Side-chain swaps in a nanobody designed against a PemK/MazF family toxin

The target is a PemK/MazF family toxin from a type II toxin-antitoxin system of Alphaproteobacteria. The site spans several strands and their adjoining loops, mixing aromatic and aliphatic side chains with lysines and arginines. The binder is a nanobody (VHH).

Target sequence: MSGYVPDAGDIIWIDMSPQAGQETAFRHPAVVLTPSYYSVATGLALIVPMTTKAKGGSFEVPMRGEQRAKGVVLANELRTVDYAARNAEKFDRCPSDVLRTIRDIGEALVRGE

Starting binder sequence: QVQLVESGGGMVQPGGSLRLSCAASGFIFANDAMHWVRRAPGKGPEWVSTIIRDDTMTSYADSVEGRFTISRDNAKNTLYLQMNSLKPEDTALYYCAKTDLRGGEIINVYWGQGTQVTVSS

Here is the predicted structure of the unmutated complex.
């Protein structure tokens, strides 16, 4: 048992599989938005994916700073995942200013502004 | 119009090294996540490695960690897999792949034709 529990601001590798086929899973990066106590209690984590395919949209948050992870966060593409089943693995930390921006976008969308 | 063409496979003795290449065209290579996947005789596909942008954003299967290195040259639109300390169980057809994401899900996977790696005395 790995023992890893995602915490808010963790940048993780996570398994993704194509919907249309029975192909192998591929690894992709994501940012964790939920605190570790939520994940301990539920076995779940709320995440947003990262990509290098920036389109300049208003929901894209650039991953800036000196951390390893680079690209943009798609702050509108919220997902709840079973992190253990998807082999979540932390490899970096999201800078606090970037995380705040991600959360602000998510909050605005949920409130219907 | 996406095209991925692997090369660099061949026969090598255990402990040897090979470097695989994947020439990419038909898309903006620098923006895409790229992957290596292998298929051993009589087995299904096994994910080997992923590179998102550069060597700071790479991931490897446990079976190859420490022996294989994925890299890319965005100026040449080429993906690489350096394979060291090769074992007979690394014998497989090696494919490069690109994935398209939408809504946090993979909506397409594009594959090359594969290049054969055979590790045998």
């Amino acid at each position: 048992m790995s023992g890893y529990v995602p915490d808010a601001g963790d940048i993780i590798w996570i398994d993704m599989s194509p919907q249309a086929g029975q192909e192998t899973a591929f690894r992709h990066p994501a940012v964790v938005l939920t605190p570790s106590y939520y994940s301990v209690a539920t076995g779940l984590a709320l995440i947003v994916p990262m990509t290098t395919k920036a389109k300049g949209g208003s929901f894209e948050v650039p991953m800036r700073g000196e951390q390893r992870a680079k690209g943009v966060v798609l702050a509108n593409e919220l997902r709840t995942v079973d992190y253990a089943a998807r082999n979540a693995e932390k490899f970096d930390r999201c800078p606090s200013d970037v995380l705040r921006t991600i959360r602000d976008i998510g909050e605005a969308l949920v409130r219907g502004e | 119009q996406v095209q991925l063409v692997e090369s660099g496979g061949g026969m090598v003795q255990p402990g040897g090294s090979l470097r695989l290449s994947c020439a990419a065209s038909g898309f903006i290579f620098a923006n895409d996540a790229m992957h290596w996947v292998r298929r051993a005789p009589g087995k299904g596909p096994e994910w080997v490695s992923t590179i998102i942008r550069d060597d700071t954003m790479t991931s490897y299967a446990d079976s190859v960690e420490g022996r294989f290195t994925i890299s890319r040259d965005n100026a040449k639109n080429t993906l690489y897999l350096q394979m060291n300390s090769l074992k007979p169980e690394d014998t497989a057809l090696y494919y490069c792949a690109k994935t398209d994401l939408r809504g946090g899900e993979i909506i397409n996977v594009y594959w090359g034709q594969g290049t054969q790696v055979t590790v045998s005395s």

Residues are numbered sequentially along each chain, not by an antibody scheme. All structures and binding effects are computed, not measured.

In the starting model, target F26 is surrounded by binder H35, V37, W47, T99, I106, V109 and W111. The binder's CDR2 loop lies against target W13, P29 and R68 to K70. Binder D32 and D100 form salt bridges with target K53, and binder E105 forms one with target R79. Each step modifies the parent sequence, meaning the best design so far.

Step 1. M57Y/T99W puts aromatic rings into CDR2 and CDR3. Binder M57 rests against target P29, A69 and K70, while T99 touches target F26 and hydrogen-bonds to H28. M57Y/T99W in the binder is expected to lower affinity for the target sharply, and the parent sequence is kept. The variant has no reliable placement on the target. Tryptophan may be too large for the threonine's space, although the swaps cannot be judged separately.

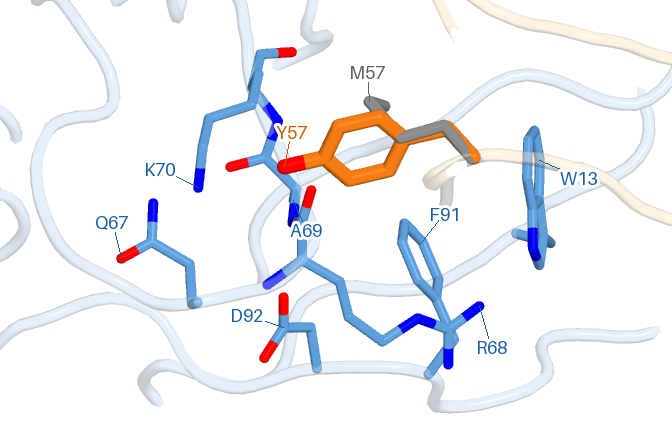
M57Y is overlaid on the parent pose near target W13, R68, A69 and K70, with the old side chain gray, the new one orange and target residues blue. Dashes in these pictures mark polar contacts in a single prediction; a bond that most other predictions lack is treated as absent in the text.

Step 2. R102L/V109I alters CDR3, where R102 has no consistent target partner and V109 lies against target P18 and F26. When the pair is modeled, the complex is destabilized, so neither swap is retained. Binder L102 also lacks a partner, and I109 keeps target F26 but loses P18, while the binder G103 backbone gains a hydrogen bond to target R79. The extra carbon of isoleucine may fit less well here, but an effect of R102L is not excluded.

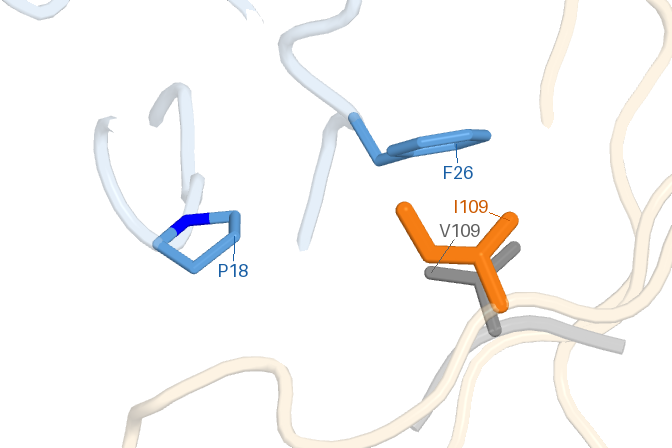
V109I is shown with target P18 and F26.

Step 3. T99K/L101Y replaces two binder residues that meet target H28: T99, which hydrogen-bonds to it and also touches F26, and L101, which leans on it. The variant's predicted engagement with the target fades markedly, and it is set aside. No dependable bound arrangement emerges. Burying a long, charged lysine beside target F26 is a plausible cost, and the tyrosine's share is unknown.

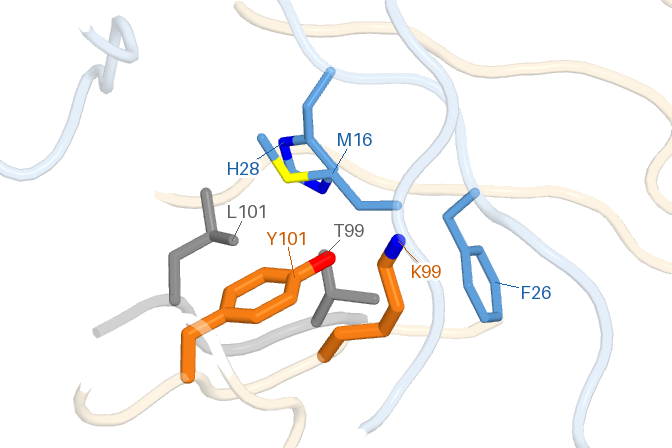
T99K/L101Y is overlaid on the parent pose beside target M16, F26 and H28.

Step 4. I52L/E105R changes binder I52, which contacts target W13 and P29, and reverses the charge of E105, the salt-bridge partner of target R79. For this variant, we expect weaker binding than that of the parent sequence, which stays in place. The new contacts are uncertain. Altered branching at position 52, loss of the charge pair, or both could be responsible.

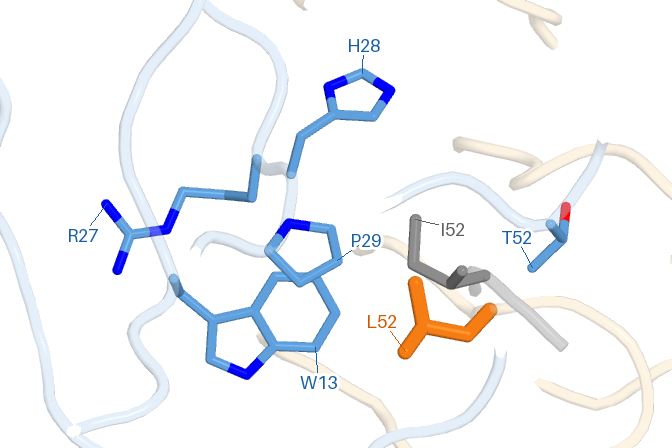
I52L is shown with target W13, R27, H28 and P29.

Step 5. I52W/S59W places two tryptophans in CDR2. Both original residues touch target W13, and binder I52 also reaches target P29. With these swaps, the modeled complex seems far more loosely bound, and the pair is dropped. The binder adopts no clear position, possibly because two indole rings overcrowd a surface that already carries a tryptophan.

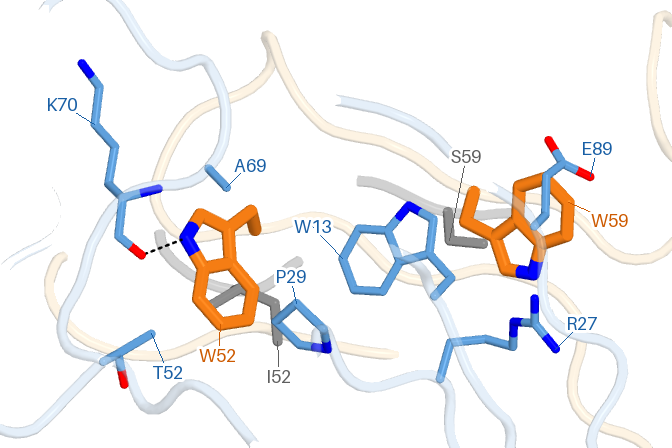
I52W/S59W is shown with target W13, R27, P29 and K70.

Step 6. A97F enlarges a residue at the base of CDR3 that only grazes target F26. This swap in the binder is expected to lower affinity greatly and is not carried forward. Although its contacts cannot be assigned, the effect belongs to this position alone. The likely explanation is that the gap beside target F26 admits a methyl group but not another ring.

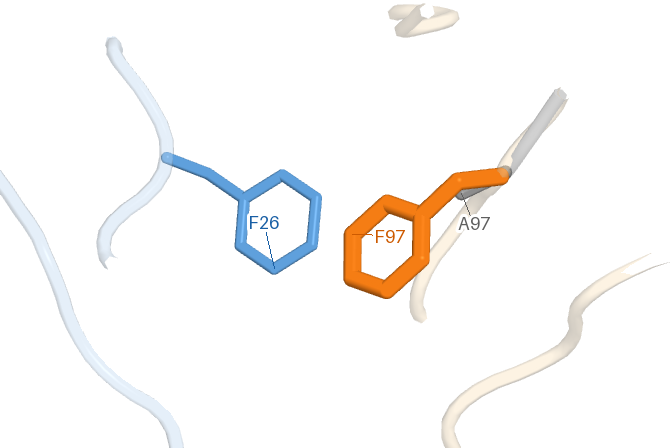
A97F is overlaid on the parent pose next to target F26.

Step 7. H35L/T56D changes CDR1 residue H35, which lies against target F26, and CDR2 residue T56, which rests on target R68 and hydrogen-bonds with it. When H35L/T56D is modeled, the complex is strongly destabilized, and the parent sequence stands. The model gives no trustworthy geometry. Aspartate might complement arginine in charge without reproducing the threonine's fit, and leucine lacks the flat histidine ring, so either swap could contribute.

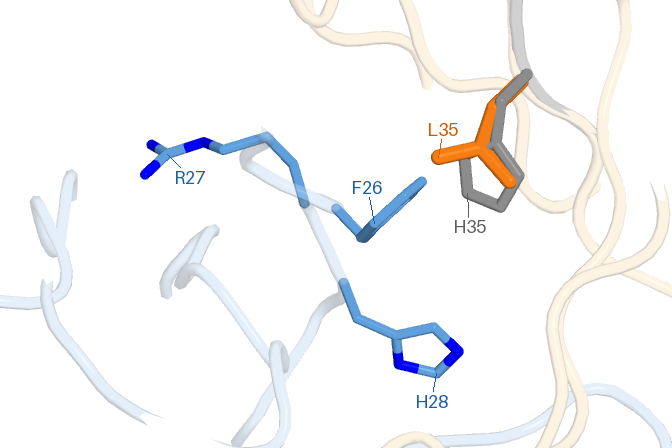
H35L is shown with target F26, R27 and H28.

Step 8. H35T exchanges the same binder histidine, a neighbor of target F26, for a smaller polar residue. The H35T variant's engagement with the target is predicted to fade, so histidine is kept. Binder T35 still touches target F26 and binder A97 now does too, but the hydrogen bond from binder T99 to target H28 disappears. This suggests that H35 helps position its neighbors as well as contacting the target.

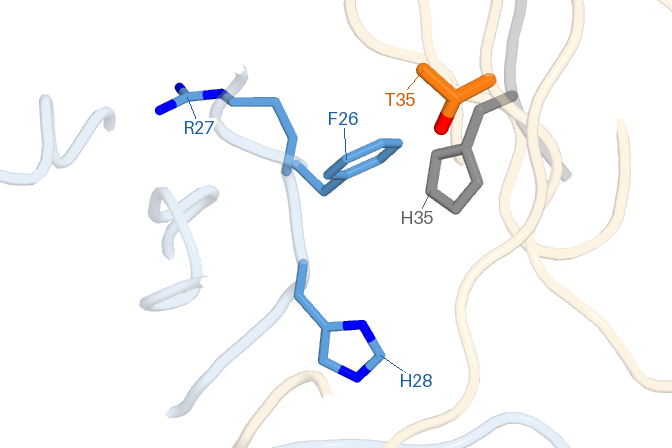
H35T is shown beside target F26, R27 and H28.

Step 9. H35Q/T99R changes two binder residues that border target F26, with T99 also hydrogen-bonded to target H28. We expect this variant to bind much more weakly than the parent sequence, and it is discarded. Its placement is unresolved. Arginine, like tryptophan and lysine before it, may be too large for position 99, although each comes with a second swap and losing H35 may itself be costly.

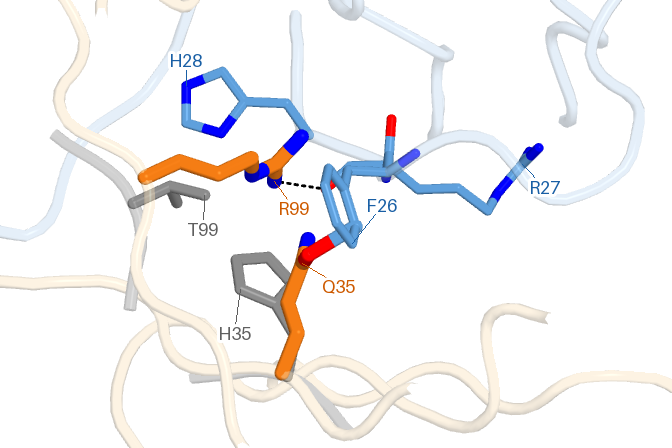
H35Q/T99R is shown with target F26, R27 and H28.

Step 10. R53A shortens a CDR2 arginine that lies against target K70. With R53A, the modeled complex seems more tightly bound, and this variant becomes the parent sequence. Binder A53 still touches target K70, and the adjacent binder D54 gains a salt bridge to that lysine. Removing the arginine probably relieves repulsion between positive charges and frees the lysine to pair with the aspartate.

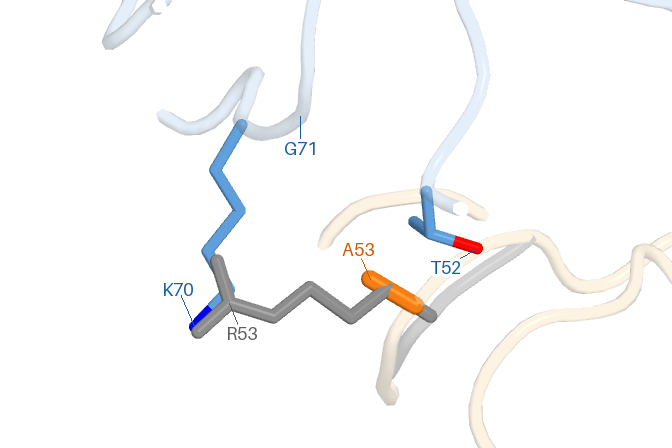
R53A is shown with target T52, K70 and G71.

Step 11. G103H/E105L alters CDR3. In the current parent sequence, the G103 backbone hydrogen-bonds to target E77, and E105 hydrogen-bonds to target Q19. The pair is expected to lower affinity for the target and is not adopted. Binder H103 preserves the backbone bond, whereas L105 gives up target Q19 and leans on R79. Binder W47 and I106 gain contacts, including a backbone hydrogen bond between I106 and target M16, while binder H35, T50 and A53 lose their contacts with target H28, W13 and K70, respectively. These mixed changes do not clearly explain the result.

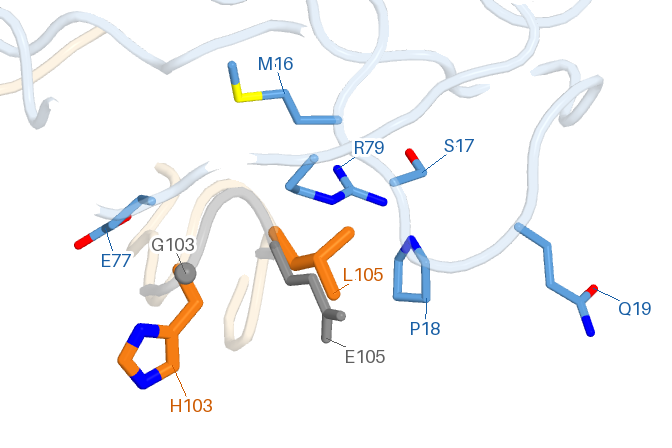
G103H/E105L is shown with target M16, Q19, E77 and R79.

Step 12. I52M substitutes a flexible, unbranched side chain for the binder isoleucine on target W13 and P29. When I52M is modeled, the stability of the complex is essentially unaffected, and the parent sequence is retained. Methionine keeps both partners. Binder A53 shifts from target K70 to T52, and binder H35 loses touch with target H28. Methionine appears to cover this hydrophobic patch about as well as isoleucine.

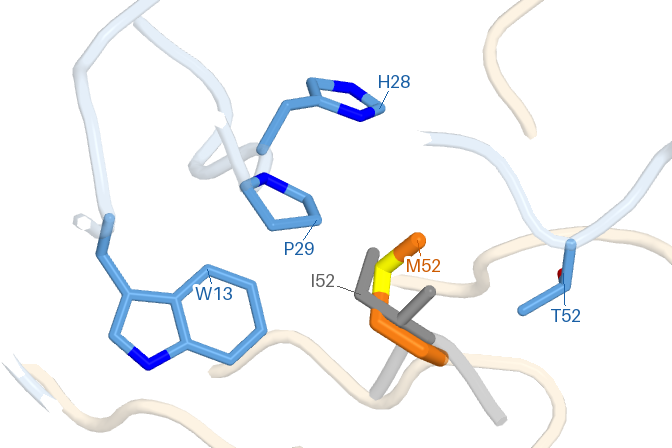
I52M is shown with target W13, H28, P29 and T52.

Step 13. L101F/E105R changes binder L101, now resting on target M16 and H28, and binder E105, which hydrogen-bonds to target Q19. The variant's engagement with the target is predicted to intensify, and both swaps join R53A in the parent sequence. Binder F101 keeps the leucine's partners and extends to target P49 and T51. Binder R105 sits near the like-charged target R79, and binder H35, T50 and A53 lose their contacts with target H28, R27 and K70, respectively. The ring's broader packing plausibly outweighs these costs, but neither swap is tested alone.

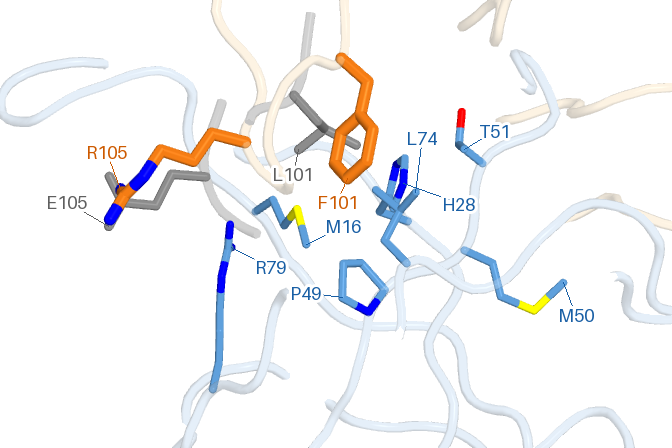
L101F/E105R is shown with target M16, H28, P49, T51 and R79.

Step 14. T50E/A97I changes binder T50 and A97, which in this parent sequence contact target W13 and F26, respectively. For this variant, we expect far weaker binding, and neither swap is kept. No credible bound geometry is obtained. Isoleucine may crowd target F26, as inferred for phenylalanine in step 6, and glutamate may pay a penalty for burying its charge near target W13.

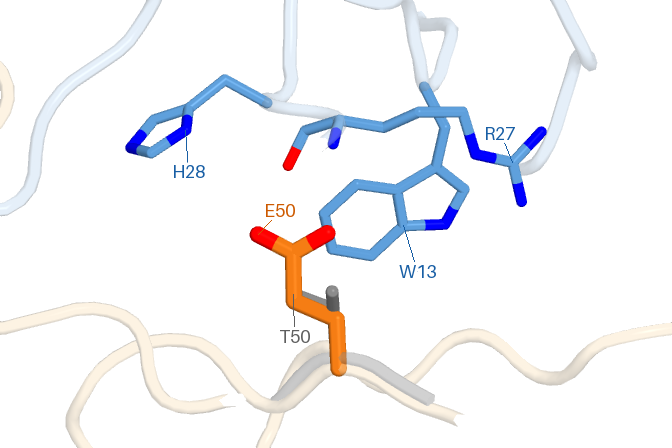
T50E is shown with target W13, R27 and H28.

Step 15. I52M is applied to the parent sequence carrying L101F/E105R, where binder I52 still meets target W13 and P29. With I52M, the modeled complex seems about as tightly bound, so isoleucine stays. Methionine again holds the same partners, while binder A53 gains contact with target T52 and binder D54 with target K70. The position apparently tolerates methionine in both backgrounds, and the added contacts bring no evident benefit.

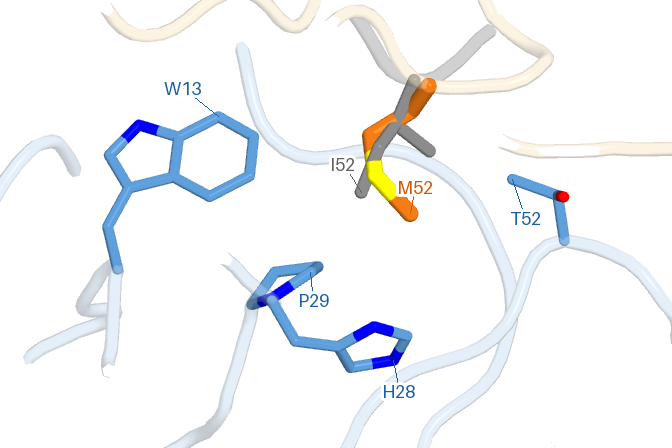
I52M is shown beside target W13, H28, P29 and T52.

Step 16. T58I/R102E changes binder T58, which only brushes target W13, and binder R102, which now lies near the positively charged target K55. T58I/R102E in the binder is expected to raise affinity for the target, and both swaps are carried forward. Binder E102 forms a salt bridge with target K55, and binder R105 is no longer close to target R79. Binder I58 makes only glancing contact with target W13 and R68. Turning repulsion into attraction is the likelier cause, though a contribution from T58I remains possible.

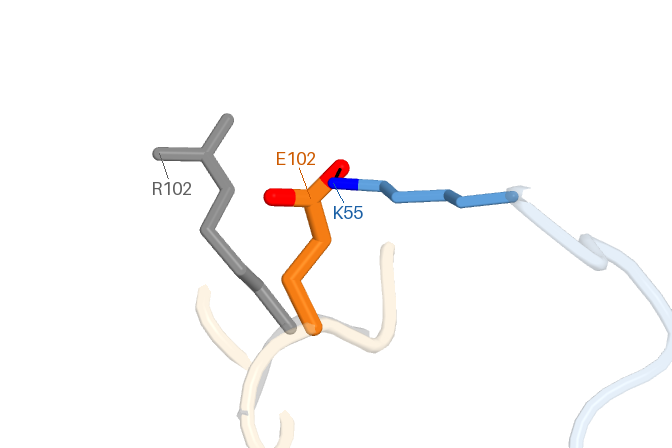
R102E is shown with target K55.

The best design overall is R53A/T58I/L101F/R102E/E105R. It is predicted to bind far better than the starting design, and its interface is modeled with confidence.

Final binder sequence: QVQLVESGGGMVQPGGSLRLSCAASGFIFANDAMHWVRRAPGKGPEWVSTIIADDTMISYADSVEGRFTISRDNAKNTLYLQMNSLKPEDTALYYCAKTDFEGGRIINVYWGQGTQVTVSS

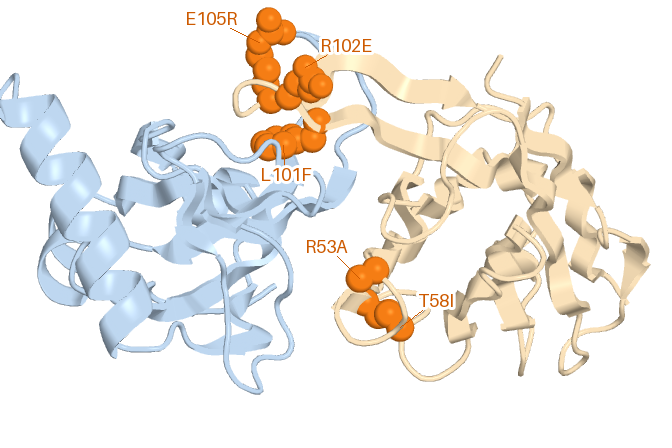
The whole final complex is shown with the target pale blue, the binder pale orange and the side chains that differ from the start as orange spheres.

Against this target, the predictions favor a close-fitting enclosure for target F26, built from binder H35, A97, T99, I106, V109 and W111. Single swaps support histidine at 35 and a small residue at 97, while the case for threonine at 99 and valine at 109 rests on paired swaps. Position 101 appears to have room for phenylalanine, which spans target M16, H28, P49 and T51. In CDR2, the models favor a medium-sized hydrophobic residue, isoleucine or methionine, at 52 against target W13 and P29. They also retain binder T56 on target R68, with binder M57 and S59 covering the adjacent surface.

Around this core, the predictions favor acidic partners for the target's lysines: binder D32 for K53, binder E102 for K55, and a small neutral residue at binder position 53 that can leave D54 free to approach target K70. Charge matching is not absolute, since the best design carries arginine at 105 in place of the glutamate that first paired with target R79. The models argue against positive side chains facing those lysines, large or charged replacements around target F26, and paired tryptophans beside target W13.